# Pairing a minibinder with a hydrolase strand

A β-strand poses a double chemical problem for a binder. Its backbone needs hydrogen-bond partners at just the right spacing, while the greasy side chains around it need covering without burying nearby charges. The site here, on an alpha/beta hydrolase from Rhizobium laguerreae, is such a strand with helices alongside.

Target sequence: MNDVVSAEGFADAHARIAFVGLSQGAIVALDAVASGRWRIGALVSFAGLLPPQRISSASRDTPVLLVHGGRDTTIPATASTLAAAQLGAAGFKVELDIEPGVGHTISSSGAEKALAFLKQTLA

Starting minibinder, 84 residues: MRRRPRPIVIIPPGDELVLVPDLARRARRRGYEVFVLPRERPADPREPRPVPMPAPVRRILGLKRATVERAPDGVNYVVSAEPA

Modelled complex:
Amino acid sequence: MNDVVSAEGFADAHARIAFVGLSQGAIVALDAVASGRWRIGALVSFAGLLPPQRISSASRDTPVLLVHGGRDTTIPATASTLAAAQLGAAGFKVELDIEPGVGHTISSSGAEKALAFLKQTLA
Amino acid sequence: MRRRPRPIVIIPPGDELVLVPDLARRARRRGYEVFVLPRERPADPREPRPVPMPAPVRRILGLKRATVERAPDGVNYVVSAEPA
């Protein structure tokens, strides 16, 4: 837990692993990365939110993409806007993409943006 | 050139599993190794023989024991795990 920072092979595995979450899965992943429990190669959040918390500086080298539908009535898009601001203030590299005509879902465009982000980030 | 596959762990929503298969399929076409975490742990001990989850992935997820096997839908994976 404390100083599990890593053997070289373990550190390489972190850098090559991406997590992609939707809704509840995005919330779990954002919470884990923001708290420092997960240090990974990339995080993509679809339609998620970041629970209130103290953001750990130990994990800020995880690039984050937040994708959110602008017509989402389950979790308002402002949840991702707020998460982007909070993570950015803590030093994370964060990209935010609000899709105006999209509800609580992964659009075709959002899926392709996520895959482009992963290619750029994990390569 | 590359020494390891690039695993992507998809954390699905509770009720929207249909959206996950499309994203997983797109990622696999691009050469990613895709793991989709289950919503609930299977209770049936007669589950098909699982493939052990790589230790680095298991440790990242905070799991003590984890095995992975392909779900009946042919797209998703079932993760059987014990929290750390």

Every structure and outcome below is computed, and none has been checked by experiment.

In the starting model, the binder's first strand pairs with target Ala18, Val20 and Leu22. Its first helix lies against the target helix bearing Glu112 and Leu115, and its second reaches target Ile17, Phe19 and Trp38. Each mutant is made from the incumbent, the best design so far, and compared with it.

## 1. R30I

Binder Arg30, in the first helix, forms a salt bridge with target Glu112 and rests against Leu115. With isoleucine there, predicted affinity falls, and the starting design stays. The mutant has no reliable docked arrangement, so its contacts are unknown. A plausible cost is the salt bridge, which an uncharged side chain cannot make.

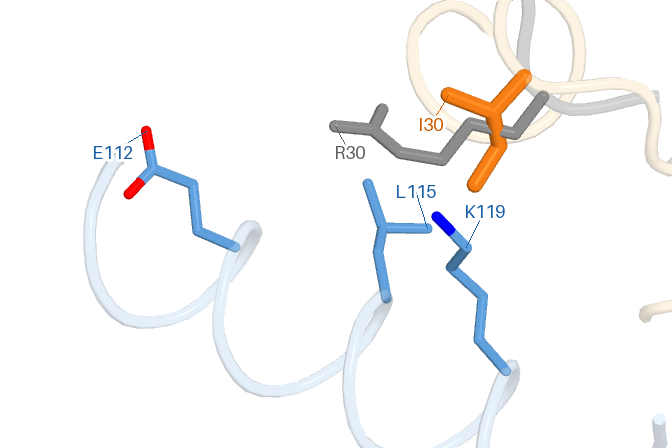
R30I near target Glu112, Leu115 and Lys119, with the old side chain in gray, the new one in orange and target residues in blue. Here and below, any dashes link polar atoms that lie close in one sampled model; only those that persist from model to model count as bonds in the text.

## 2. I10S

Binder Ile10 sits in the first strand and only grazes target Val20. Serine is predicted to be harmful, leaving the binder's placement uncertain. So faint a contact explains little, but β-branched isoleucine favors strand geometry more than serine does, and may steady the pairing segment.

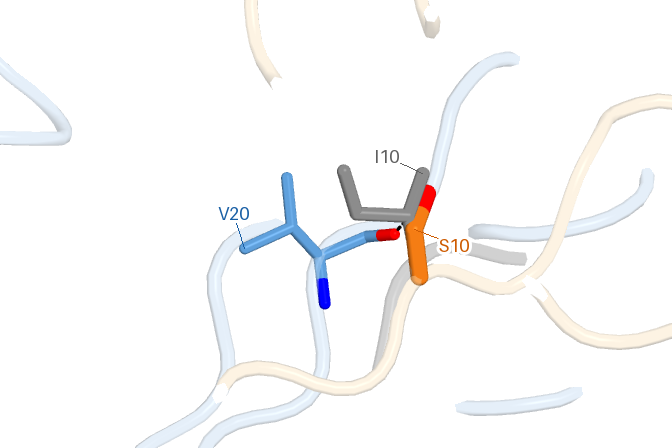
I10S beside target Val20.

## 3. V9L

Next door, binder Val9 makes backbone hydrogen bonds with target Ala18 and Val20 and leans on Phe19. Leucine is expected to reduce affinity, and the mutant cannot be docked with confidence. It offers the same backbone groups, so the trouble may be its extra bulk or its weaker preference for strands.

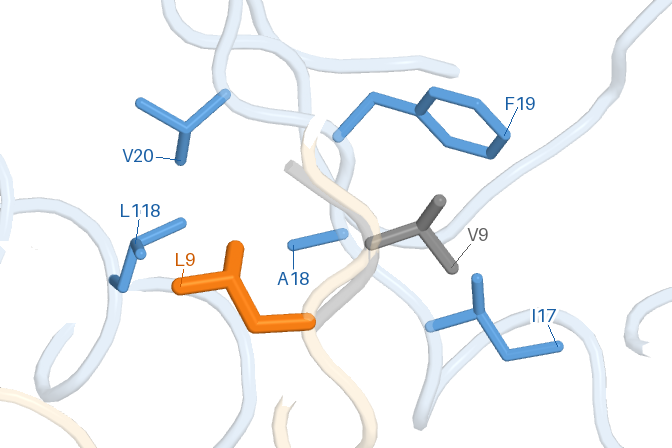
V9L with target Ile17, Ala18, Phe19, Val20 and Leu118.

## 4. E16I

Binder Glu16, in a loop, brushes target Leu22 and His104. Predicted affinity drops with isoleucine, and no dependable pose emerges. The old contacts are too light to explain this, though a branched, greasy residue may suit the loop poorly.

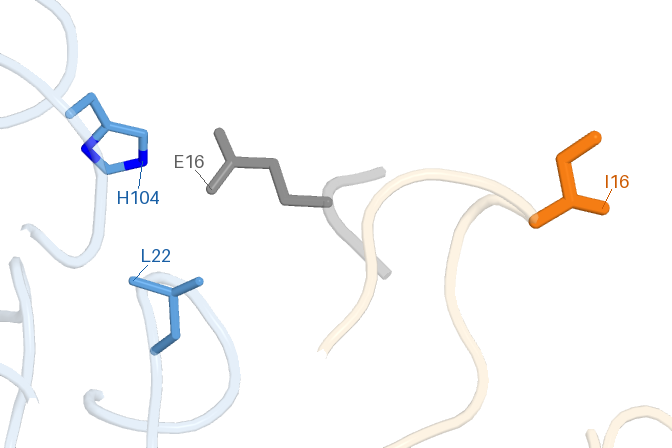
E16I, laid onto the earlier design's pose, near target Leu22 and His104.

## 5. A27Y

Binder Ala27, in the first helix, is just within reach of target Leu115. Tyrosine is predicted to be harmful, so the starting design remains the incumbent. The modelled complex is too uncertain to read, but a large ring may simply not fit between the helices.

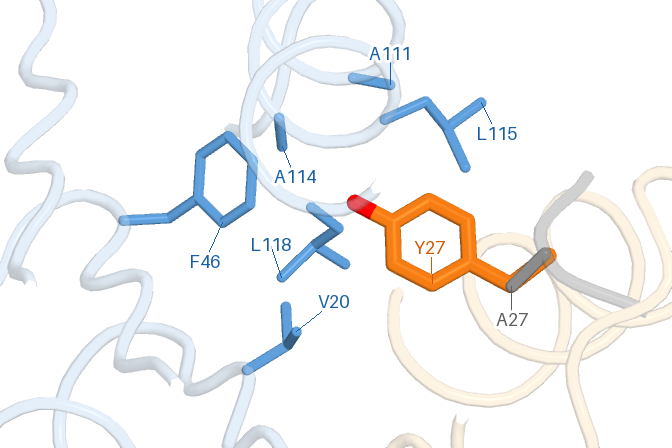
A27Y facing target Val20, Phe46, Ala111, Ala114, Leu115 and Leu118.

## 6. S80G

Binder Ser80 lies in the fourth strand and has no lasting contact with the target. Glycine is expected to enhance affinity, and this mutant becomes the incumbent.

Gly80 stays off the interface too. Elsewhere, binder Arg4 gains a hydrogen bond to the backbone of target Ala123, binder Ile8 meets target Ile17, and binder Glu16 settles against target Leu22. Removing the side chain may let the binder's fold adjust.

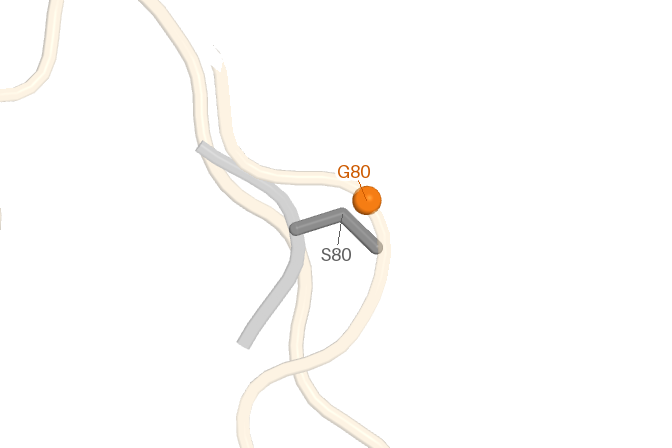
S80G, with no target residue close enough to draw.

## 7. R39L

Binder Arg39 is a loop residue with no steady partner on the target. Predicted affinity falls with leucine, and the mutation is dropped. Leu39 finds no partner either, and binder Arg4 loses its hydrogen bond to target Ala123. The contacts do not show how the two are linked.

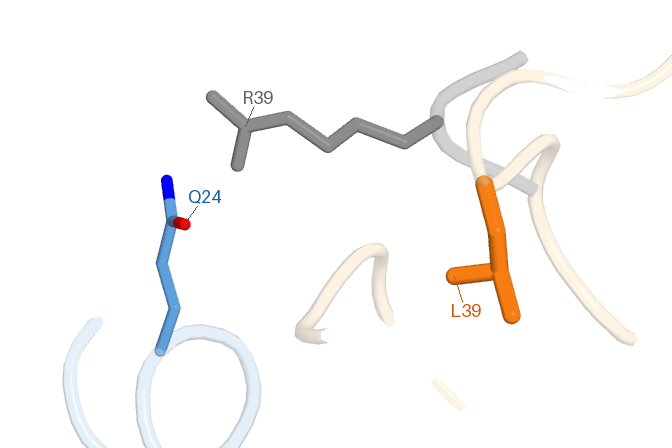
R39L near target Gln24.

## 8. V75I

Binder Val75, in the fourth strand, makes no persistent target contact. Isoleucine is predicted to be helpful and is carried forward with S80G. It remains off the interface, while binder Pro12 now rests on target Gly21. The extra carbon may improve packing within the binder while keeping the β-branch that suits a strand.

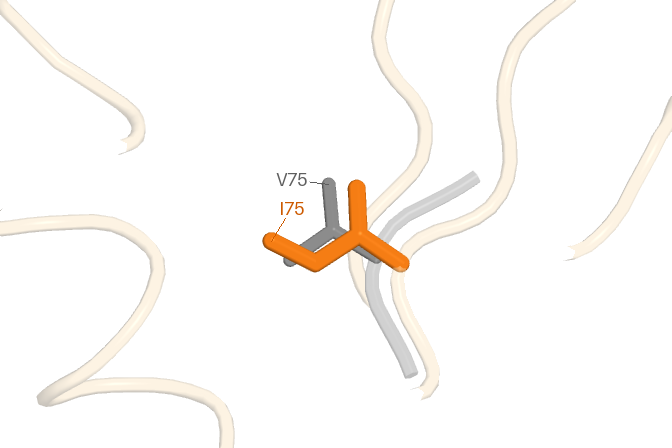
V75I, with no target residue in drawing range.

## 9. P52E

Binder Pro52 occupies a loop and does not engage the target. Glutamate is predicted to be harmless but brings no clear gain, so the incumbent stands. Glu52 is likewise unengaged, although binder Leu61 picks up contact with target Trp38. This loop position appears to tolerate a charge.

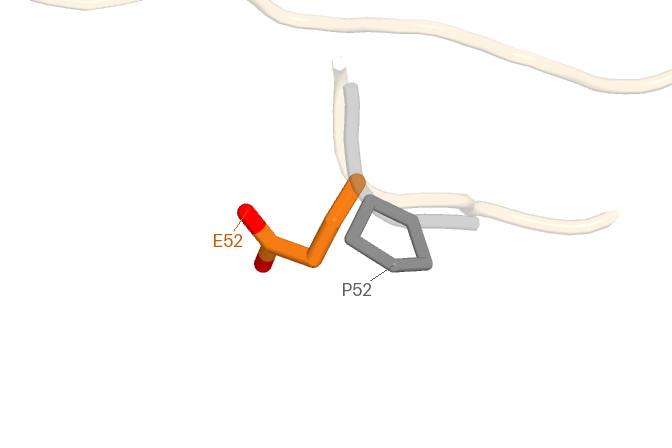
P52E, with no target residue near enough to show.

## 10. P21R

Binder Pro21 sits in the first helix without a stable target contact. With arginine, predicted affinity rises, and P21R joins S80G and V75I in the incumbent.

Arg21 has no steady partner itself, but binder Leu19 and Val20 now press on target Leu22, and binder Arg26 lies against target Ser108. Proline lacks the amide hydrogen used in helical hydrogen bonds, so replacing it may let this helix seat better.

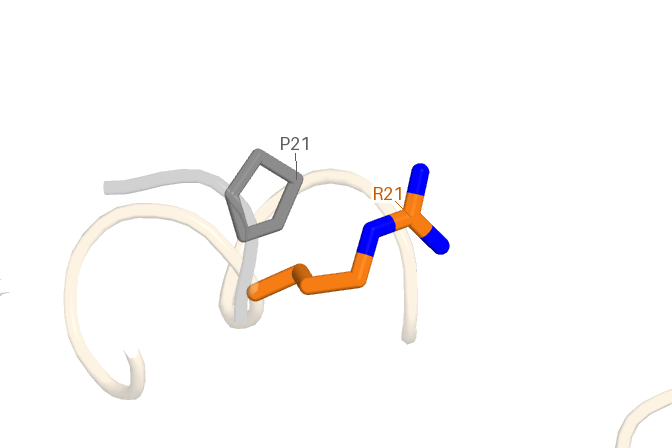
P21R, with no target residue close enough to appear.

## 11. P13S + R26N

Binder Pro13, in a loop, makes a backbone hydrogen bond with target Gly25. Binder Arg26, in the first helix, hydrogen-bonds to target Ser108, forms a salt bridge with Glu112 and lies across Ala111 and Leu115. Together, the mutations are expected to reduce affinity, and neither is kept.

Ser13 has no lasting contact, Asn26 only skims target Leu115, and binder Tyr32 leaves target Leu118. Asparagine lacks arginine's reach and charge, and serine loosens a loop that proline restrains. Either could be responsible.

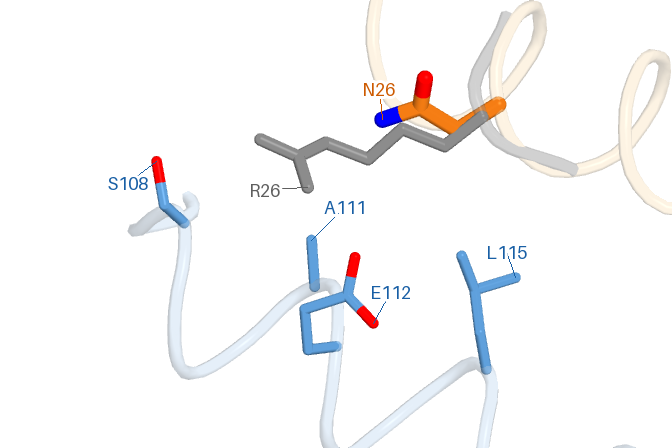
R26N with target Ser108, Ala111, Glu112 and Leu115.

## 12. G80S

This mutation restores serine at binder position 80, where glycine has no steady target contact. Predicted affinity falls sharply, and glycine stays.

Ser80 still does not engage the target, but the pose shifts. Binder Pro12 loses target Gly21, binder Pro56 loses target Ala13, and binder Ile60 loses target Phe19. Glycine is thus favored in both backgrounds, probably through the binder's overall shape.

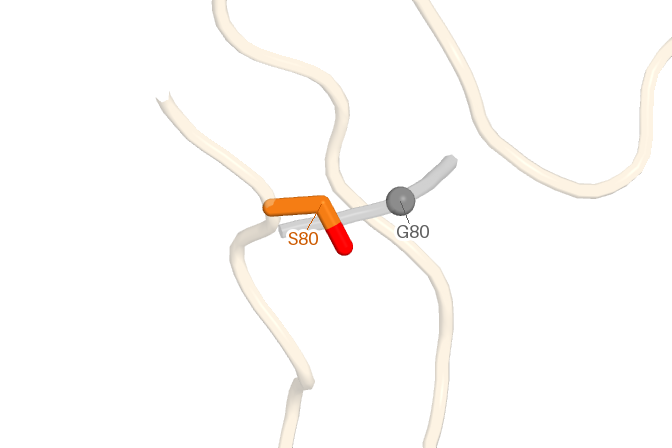
G80S, with the old binder laid onto the new pose and no target residue close enough to draw.

## 13. I10L

In the incumbent's model, binder Ile10 touches target Ile17 and Phe19 and makes the backbone hydrogen bonds to Ala18 and Val20 that binder Val9 made at the start. Leucine is predicted to be harmful and is not adopted.

Leu10 keeps all these contacts, so they do not explain the result. Like serine, however, leucine lacks a β-branch, which may be what this strand position needs.

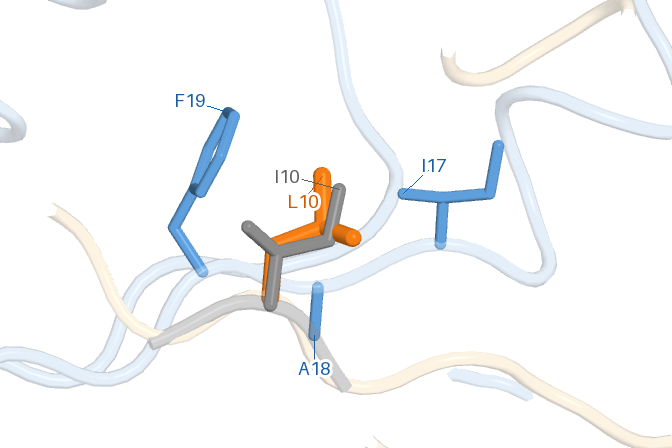
I10L against target Ile17, Ala18 and Phe19.

## 14. L61P

Binder Leu61, in the second helix, nestles against target Phe19 and Trp38. Proline is expected to reduce affinity, leaving the incumbent in place.

Pro61 keeps only target Trp38. Binder Ile60 loses target His14 and Ile17, and binder Pro12 loses target Phe19. Proline probably both distorts the helix and covers less of the aromatic patch.

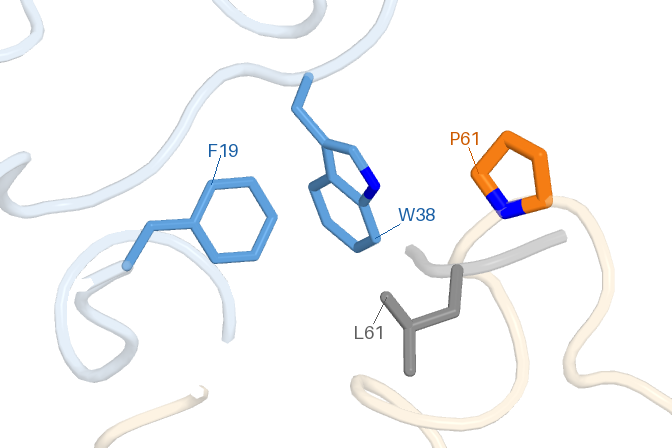
L61P beside target Phe19 and Trp38.

## 15. P5I

Binder Pro5, in the loop before the first strand, rests on target Arg16. Predicted affinity declines with isoleucine, so proline is retained.

Ile5 actually touches more, reaching target Ala13, Arg16 and Ile17 and making a backbone hydrogen bond to Arg16. Meanwhile binder Ile60 loses target Trp38. That loss, or a floppier loop, may outweigh the local gains.

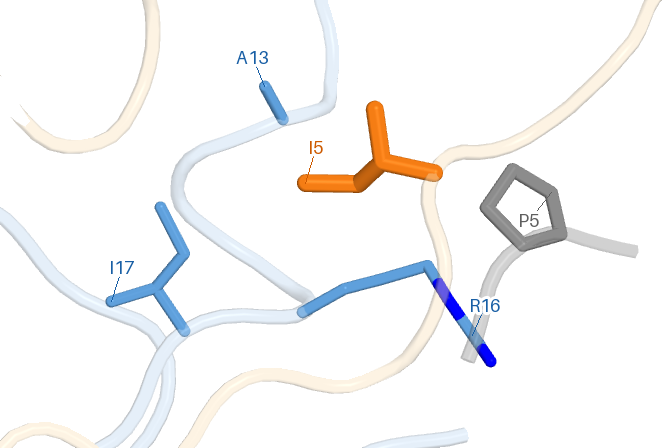
P5I with target Ala13, Arg16 and Ile17.

## 16. P38A + R58L

Binder Pro38 is in a loop and binder Arg58 is in the second helix, and neither holds a target contact. The pair is predicted to be helpful, and both are kept.

Neither new residue engages the target. Binder Arg4 gains a backbone hydrogen bond to target Arg16, while binder Arg3 and Arg6 move near that like charge. Binder Ile8 loses its backbone bonds to target Arg16 and Ala18 and its contact with Ile17. This mixed exchange does not explain the gain, and neither mutation can be credited alone.

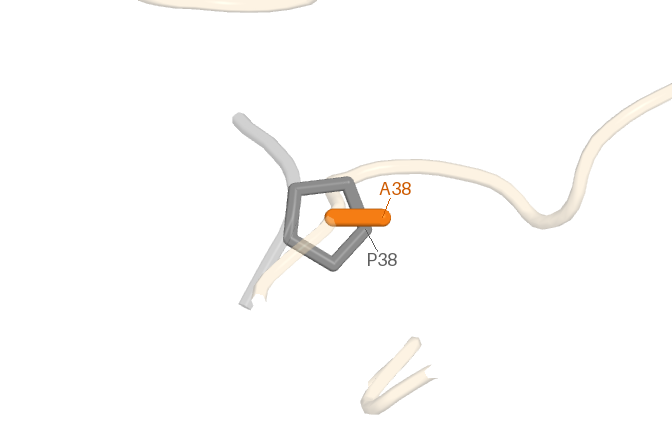
P38A, with no target residue within drawing distance.

## The resulting design

The best design overall carries P21R + P38A + R58L + V75I + S80G. Its predicted affinity is far above the start's, and its interface is modelled with confidence.

Final sequence: MRRRPRPIVIIPPGDELVLVRDLARRARRRGYEVFVLARERPADPREPRPVPMPAPVLRILGLKRATVERAPDGINYVVGAEPA

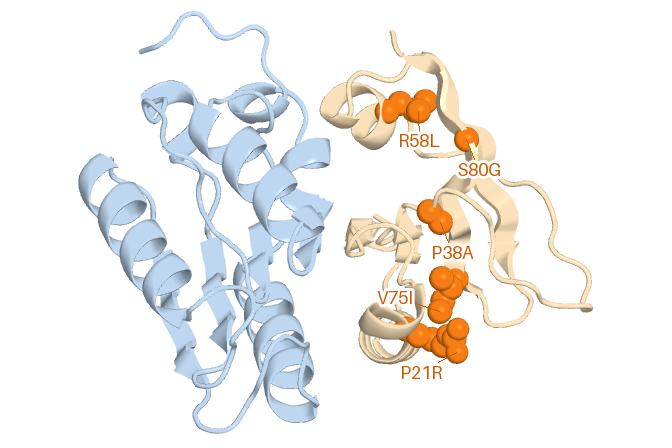
The whole final complex, with the target in pale blue, the binder in pale orange and side chains that differ from the start as orange spheres.

## What this target wants

The predictions favor a strand of β-branched hydrophobic residues. In the final model, binder Pro7, Val9 and Ile11 pair with the backbone of target Ala18, Val20 and Leu22, and the latter two cover Phe19. The exact register varies between models, but leucine is disfavored at binder positions 9 and 10, as is serine at 10.

On one flank, the models favor long, positive side chains at binder 26 and 30, which pair with target Glu112 and lie across Leu115, although position 26 is never changed alone. Binder 27 fares better small. On the other flank, hydrophobic binder Ile60 and Leu61 cover target Phe19 and Trp38, and proline at 61 is best avoided. So are isoleucine at binder 5 or 16 and leucine at 39.

None of the retained mutations makes a steady target contact. The predictions favor keeping the contact residues and tuning the scaffold behind them, with arginine at binder 21, isoleucine at 75, alanine at 38 together with leucine at 58, and, most clearly, glycine at 80.